# Side-chain changes in a minibinder against Rpo4

A binder at this site has to cover nonpolar leucine, isoleucine and alanine side chains while accommodating the asparagines and charged residues among them. The largely helical surface belongs to DNA-directed RNA polymerase subunit Rpo4 from Candidatus Aenigmatarchaeota archaeon.

Target sequence: MIIKNKIPISNSEAKNILIKKMKKRELNYEQQLAYEYLKNTTKLSKADADKLMLELKETGLNEEQLINVINLMPENEQLLKLILNKEKSIKPDKLSNILKILKKYT

Starting binder, 73 residues: GPEEELREATKDMLRTTLRLLRVFYDAIKDLAEKGGGEPAALKLIAQITKVAIKYLFDRIAEFIAAVLPDNNQ

Predicted structure:
């Protein structure tokens, strides 16, 4: 049986999942390494990541694109284009709008 | 089952990692062919490298957090 949802989650949500698991029992070795990575590299709380996701959905990004943009927080249009996968033609004003939204959370 | 789902998730991560490494290789090759050493080009290569590495590690951490089962010790 295949897991029904292979949709990626944000790094903020992954961190939150590990925090919740830590309240119940000790993390195993791999989970502890993942937690330490996420603790040092994830700047947005889950609440802020969820709010950012709602704002970005209005720009028409699909769910995979939303997670990638939230996790990576691109600084410029060149990186944003790379993250969005070059298969889609995206107008410059849409790219600029996405970057303005991201800047509110930096 | 769970074993096959883990195997498929691992293969997906490896494919994505190889795709990102290819983008990095192509960027370095383009820099070398265009005379290399231009400050803007080096900054872009560094940014692409950081993005690719962070993408890979975020996916690994996400997989560990959400997909791998807990175990008792």
């Amino acid at each position: 049986m295949i897991i029904k949802n292979k949709i990626p989650i944000s790094n903020s949500e992954a961190k939150n999942i590990l925090i919740k698991k830590m309240k119940k029992r000790e993390l195993n070795y791999e989970q502890q390494l993942a937690y330490e990575y996420l603790k040092n590299t994830t700047k947005l709380s889950k609440a802020d990541a969820d709010k950012l996701m709602l704002e970005l959905k209005e720009t028409g990004l699909n769910e995979e694109q939303l997670i990638n943009v939230i996790n990576l927080m691109p600084e410029n249009e060149q990186l944003l284009k790379l993250i969005l996968n070059k298969e889609k033609s995206i107008k410059p004003d849409k790219l600029s709008n996405i970057l303005k939204i991201l800047k509110k959370y930096t | 089952g769970p074993e096959e789902e883990l195997r498929e998730a691992t293969k997906d991560m490896l494919r994505t990692t190889l795709r990102l490494l290819r983008v990095f290789y192509d960027a370095i090759k383009d820099l070398a062919e265009k005379g290399g050493g231009e400050p803007a080009a080096l900054k872009l290569i560094a940014q692409i490298t950081k993005v690719a590495i962070k993408y890979l590690f975020d996916r690994i951490a996400e997989f560990i957090a959400a997909v791998l089962p807990d175990n008792n010790q």

Every structure and binding outcome described here was predicted by computation, and none was measured. The starting binder met the target mainly through its second helix, and each candidate was made from the best design so far.

## Glutamate in place of Ile48, glutamine in place of Asp58

In the binder's second helix, Ile48 rested on target Leu82, and Asp58 hydrogen-bonded to target Asn11 and Tyr37. The candidate ranked far worse and had no reliable bound structure. A charge beside leucine or a longer side chain at position 58 could have been responsible.

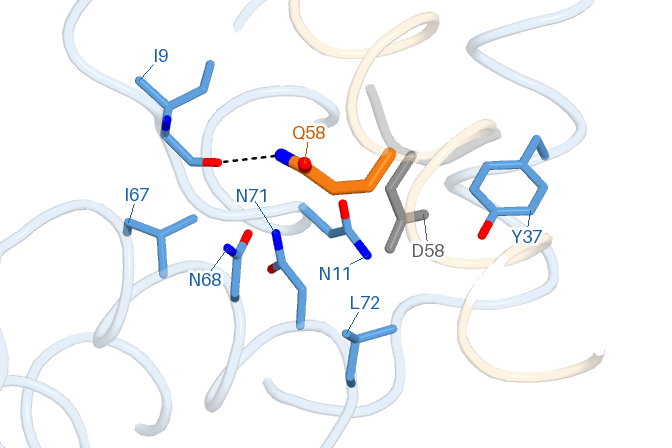
Glutamine (orange) in place of Asp58 (gray), with target residues including Asn11 and Tyr37 in blue. Each close-up shows one of several predicted models, with close polar atoms joined by dashes; the text goes by what most predictions agree on, which may be fewer bonds.

## Phenylalanine in place of Leu44, asparagine in place of Ala65

On the same helix, Leu44 touched target Gln78, while Ala65 sat against target Ala14 and Leu18 and made a backbone hydrogen bond to target Lys21. The pair was predicted to weaken binding greatly. The binder could not be placed with confidence, possibly because asparagine was too large and polar for alanine's niche, though either change could have contributed.

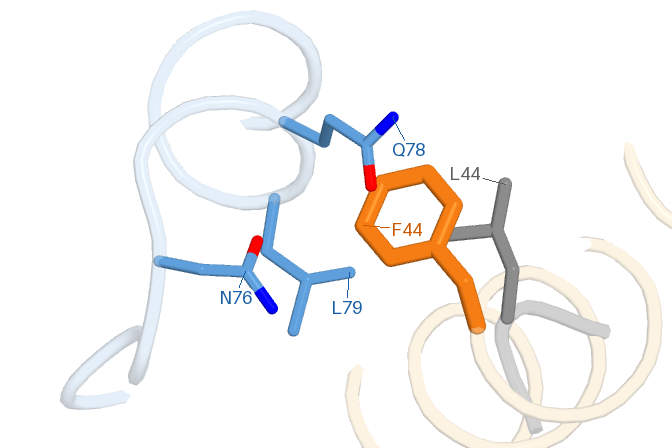
Phenylalanine in place of Leu44, near target Asn76, Gln78 and Leu79.

## Arginine in place of Glu8, phenylalanine in place of Ala65

Glu8, in the binder's first helix, had no lasting target contact, whereas Ala65 faced target Ala14 and Leu18. The modelled interface deteriorated sharply, leaving no dependable pose. An aromatic ring probably could not fit where a methyl group had let the helices approach closely.

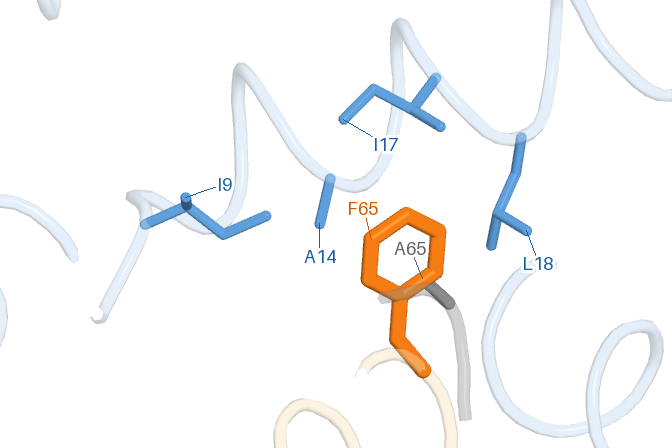
Phenylalanine in place of Ala65, with target Ile9, Ala14, Ile17 and Leu18.

## Methionine in place of Glu5, glutamine in place of Glu62

Binder Glu5, in the first helix, touched target Ile2, and Glu62, in the second, lay against target Ile9 and Ala14. This candidate ranked about the same and was not kept. Met5 met target Ile3, while Gln62 hydrogen-bonded to target Asn11 and the Ile9 backbone. Binder Lys54 switched hydrogen-bond partners and Arg59 lost its bond to target Asn68, so gains and losses may have cancelled.

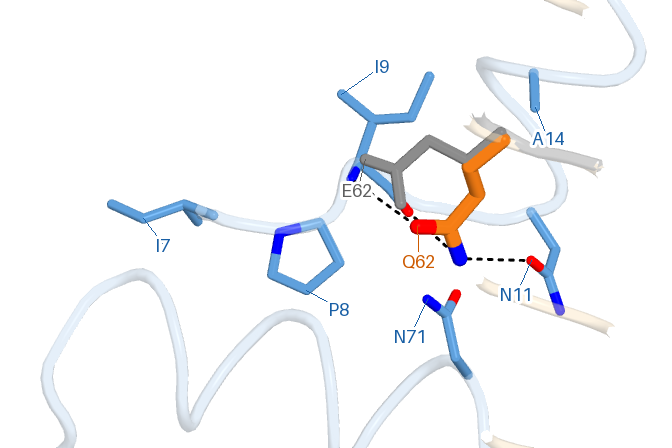
Glutamine in place of Glu62, near target Ile9, Asn11 and Ala14.

## Arginine in place of Glu8

The charge reversal at binder Glu8, which lacked a steady target partner, was next made alone. Predicted binding was essentially unchanged. Arginine found no partner either, which pointed to Phe65 as the cause of the earlier pair's decline.

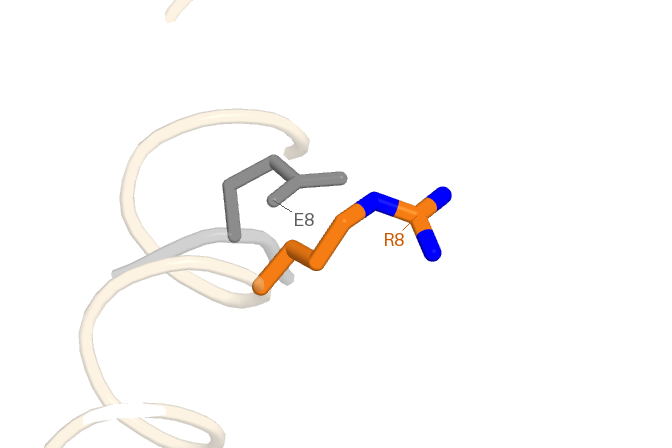
Arginine in place of Glu8, with no target residue near enough to show.

## Leucine in place of Glu5

A nonpolar side chain replaced binder Glu5 beside target Ile2. The ranking hardly moved. Leucine kept the same contact, suggesting that this spot cared little about charge.

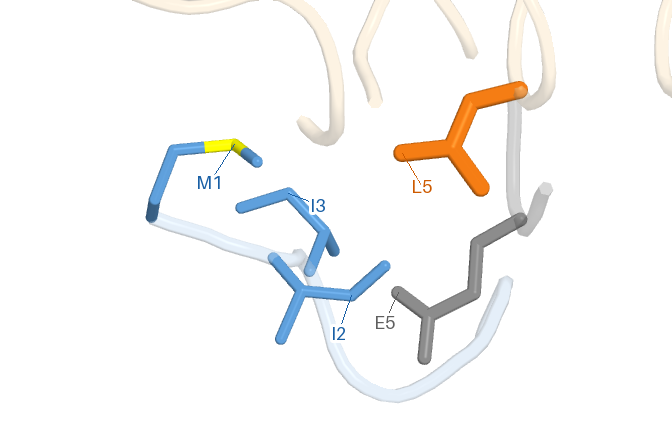
Leucine in place of Glu5, beside target Met1, Ile2 and Ile3.

## Glycine in place of Glu5, histidine in place of Ala65

These changes removed the binder side chain touching target Ile2 and enlarged the one facing target Ala14 and Leu18. Binding was predicted to weaken severely, and no trustworthy pose emerged. Glycine may have loosened the first helix, but crowding at position 65 would explain all three candidates that put something larger there.

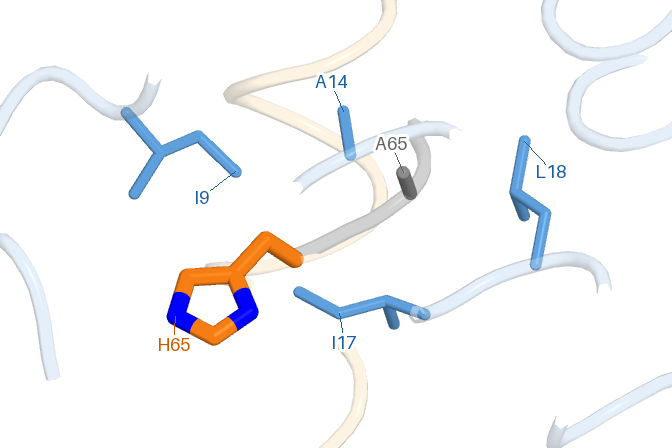
Histidine in place of Ala65, with target Ile9, Ala14, Ile17 and Leu18.

## Glutamine in place of Glu8

A neutral amide replaced binder Glu8, which made no persistent contact with the target. The candidate ranked level with the starting design. Glutamine also stayed unengaged, as expected of a position outside the interface.

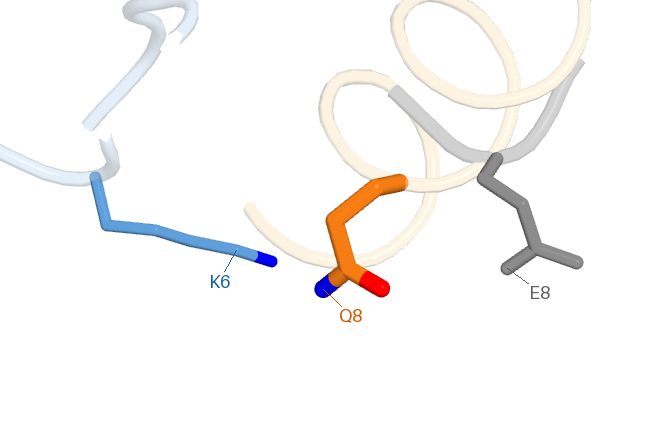
Glutamine in place of Glu8, with target Lys6.

## Leucine in place of both Phe57 and Ala61

In the binder's second helix, Phe57 leaned on target Tyr37, and Ala61 nestled among target Ala34, Tyr37 and Leu38. The modelled interface deteriorated badly, with no convincing bound arrangement. Leucine at position 61 plausibly overfilled a shallow hollow, although that change was not tested alone.

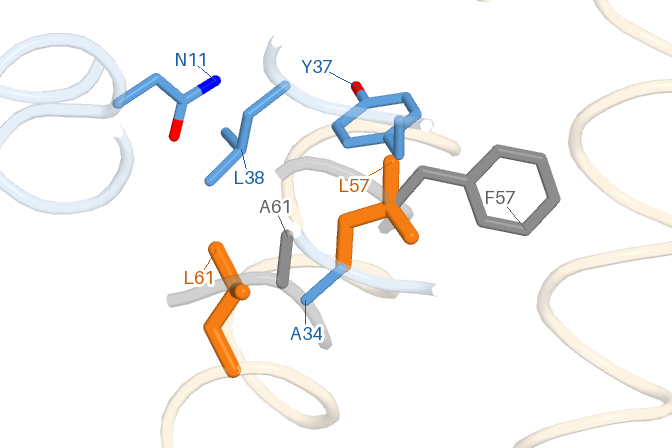
Leucine in place of Phe57 and Ala61, near target Ala34, Tyr37 and Leu38.

## Phenylalanine in place of Pro69

Pro69, in the loop after the binder's second helix, only grazed target Asn28. The candidate ranked worse. Phe69 reached target Gln31, but binder Asp70 lost its hydrogen bond to that residue and its packing against target Lys21, and binder Ala65 lost its backbone bond to Lys21. Proline's rigidity may have helped position the loop.

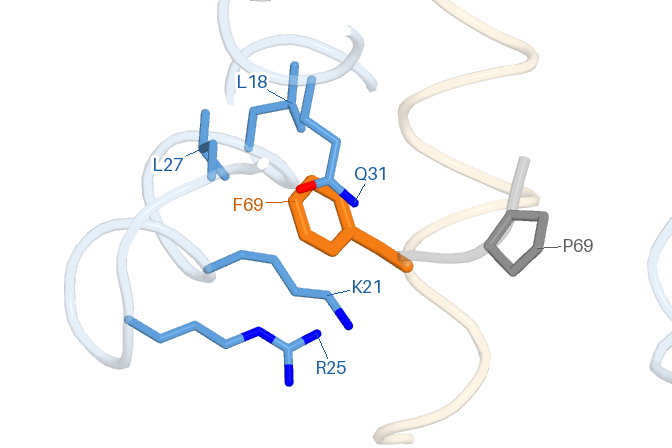
Phenylalanine in place of Pro69, near target Lys21, Arg25 and Gln31.

## Phenylalanine in place of Leu68

The neighbouring binder loop residue, Leu68, made only glancing contact with target Lys21. Predicted binding stayed much as it was, and the starting design remained the best design so far. The ring settled against target Glu30, and the backbone of binder Pro69 hydrogen-bonded to target Asn28. These additions were perhaps too exposed to matter.

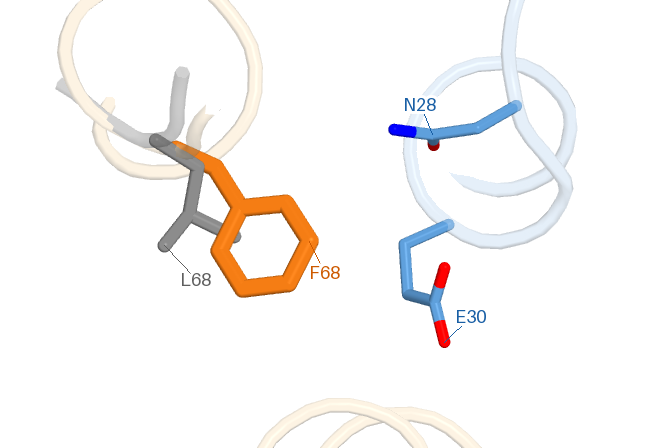
Phenylalanine in place of Leu68, beside target Asn28 and Glu30.

## Arginine in place of Asp58

A long, positive side chain replaced binder Asp58, the hydrogen-bond partner of target Asn11 and Tyr37. This single change ranked far worse and gave no reliable pose. Arginine's bulk probably did not fit between the two proteins, and its charge may have added to the cost.

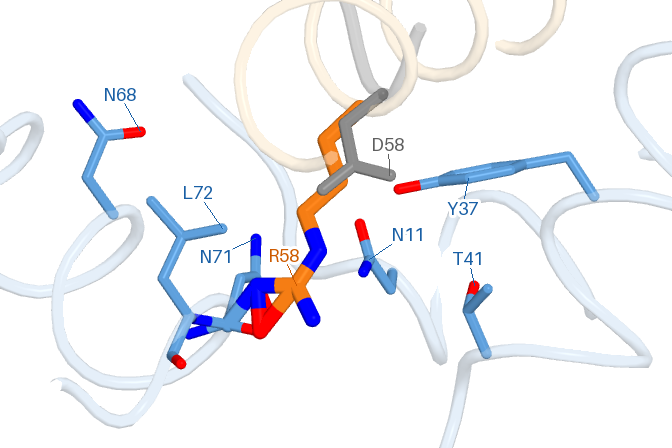
Arginine in place of Asp58, near target Asn11, Tyr37 and Asn71.

## Leucine in place of Val51

Val51, in the binder's second helix, contacted a nonpolar patch formed by target Leu72, Leu79 and Ile83. The change was predicted to strengthen binding greatly, and this candidate became the best design so far.

Leu51 touched the same three residues. Elsewhere, Phe24 and Ala27 of the binder's first helix came to rest on target Leu82, and binder Lys54 gained a backbone hydrogen bond to target Tyr37. The extra carbon likely filled the patch more fully and helped seat both helices. Leucine also generally suits a helix better than valine does.

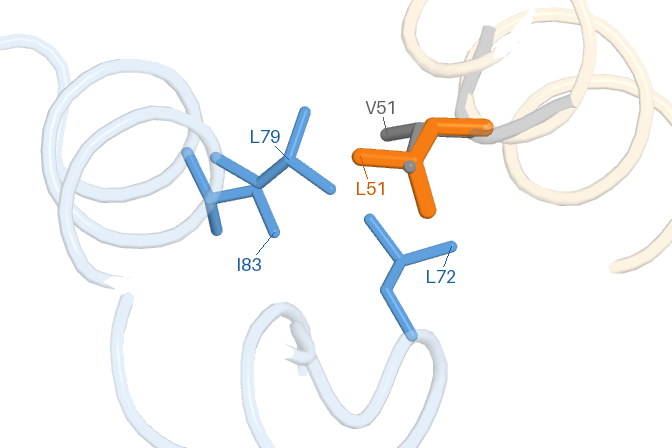
Leucine in place of Val51, with target Leu72, Leu79 and Ile83.

## Glutamine in place of Leu20, aspartate in place of Asn71

In the Leu51 design, Leu20 of the first helix brushed target Asn68, Leu82, Ile83 and Asn85, and binder loop residue Asn71 scarcely reached target Asn28. The modelled interface improved, and both changes were carried forward with Leu51.

Gln20 hydrogen-bonded to the backbone of target Leu82, which a leucine side chain cannot do, and Asp71 bonded to and lay against target Asn28. These gains apparently outweighed losses that included the bonds from binder Lys54 and Glu62 to the target backbone. Neither change could be credited separately.

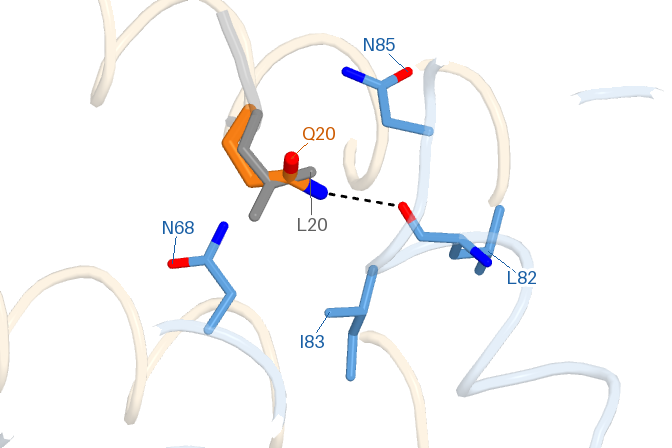
Glutamine in place of Leu20, with target Asn68, Leu82, Ile83 and Asn85.

## Alanine in place of Phe57

This change removed the binder ring that lay against target Tyr37. The candidate ranked on a par with the best design so far and was not kept. Alanine still touched Tyr37, and binder Glu62 regained its bond to the backbone of target Asn11. The ring seemed dispensable, adding to the suspicion that Leu61 had harmed the double-leucine candidate.

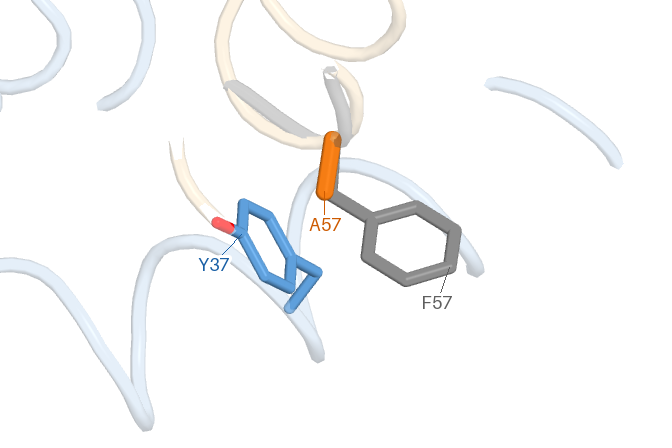
Alanine in place of Phe57, beside target Tyr37.

## Glycine in place of Asp58, asparagine in place of Asp71

Binder Asp58 hydrogen-bonded to target Asn11 and Tyr37, and binder Asp71 to target Asn28. No appreciable shift in binding was predicted, so both aspartates stayed. The restored asparagine kept the Asn28 bond, while Gly58 only skimmed its neighbours and binder Ala61 lost contact with target Tyr37. Since Asp58's bonds could apparently be spared, the trouble with longer residues there was more likely lack of room.

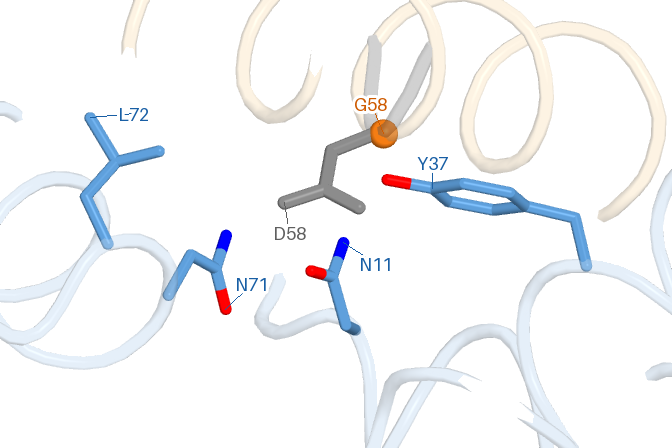
Glycine in place of Asp58, with target Asn11, Tyr37, Asn71 and Leu72.

## Lysine in place of Val67

Val67, at the end of the binder's second helix, rested on target Ile7. The ranking held steady. Lysine made only faint contact with target Lys4, Asn5 and Ile7, and binder Arg19 lost its salt bridge to target Glu64. The contacts did not explain why these losses cost so little.

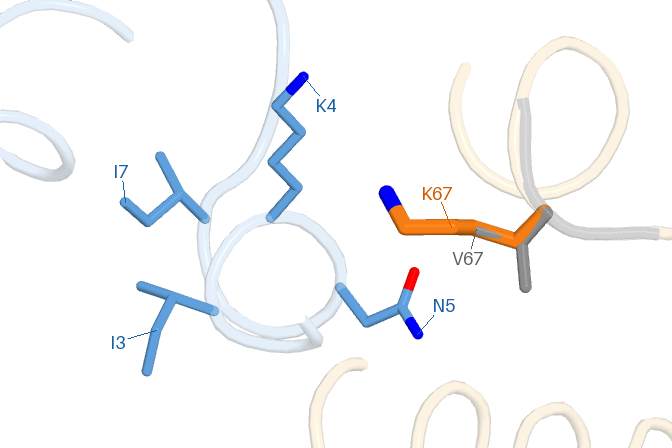
Lysine in place of Val67, near target Ile3, Lys4, Asn5 and Ile7.

## Asparagine in place of Glu62

Binder Glu62 lay against target Ile9 and Ala14 and hydrogen-bonded to target Asn71. The modelled interface neither improved nor deteriorated appreciably, and glutamate was retained. Asn62 kept the packing and bonded to target Asn11 and the Ile9 backbone, as glutamine had. One polar network seemed to substitute for another.

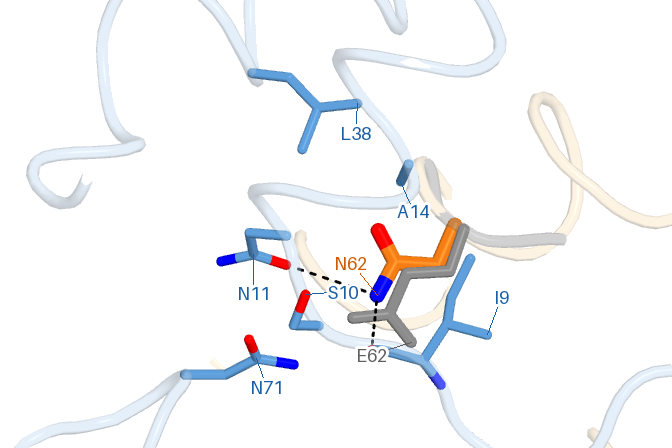
Asparagine in place of Glu62, near target Ile9, Asn11, Ala14 and Asn71.

## The resulting design and what the predictions favored

The best design overall ranked far better than the start and had a confidently predicted interface. It carried leucine in place of Val51, glutamine in place of Leu20 and aspartate in place of Asn71.

Final sequence: GPEEELREATKDMLRTTLRQLRVFYDAIKDLAEKGGGEPAALKLIAQITKLAIKYLFDRIAEFIAAVLPDDNQ

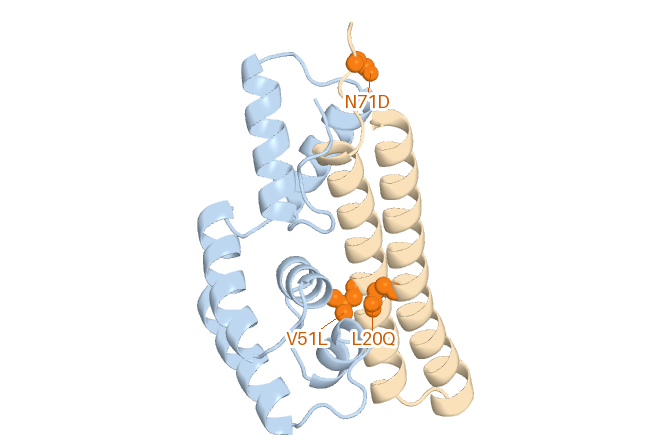
The final complex, with the target in pale blue, the binder in pale orange and the side chains that differ from the start as orange spheres.

The predictions most clearly favored leucine at binder position 51, against target Leu72, Leu79 and Ile83, with binder Val23, Phe24, Ala27 and Ile48 gathered around target Leu82. They also favored Gln20 and Asp71 as a pair, hydrogen-bonding to the target's Leu82 backbone and Asn28, though asparagine appeared to serve at position 71 too.

Where the second helix ran close to the target, the predictions favored small side chains: alanine at binder positions 61 and 65, and aspartate or apparently even glycine at 58. The substitutions at binder positions 5, 8, 62, 67 and 68 brought no predicted gain, even when they added hydrogen bonds, and position 57 did not need its ring. The changes to avoid, by these predictions, were phenylalanine in place of Pro69 and added bulk at 58, 65 and probably 61.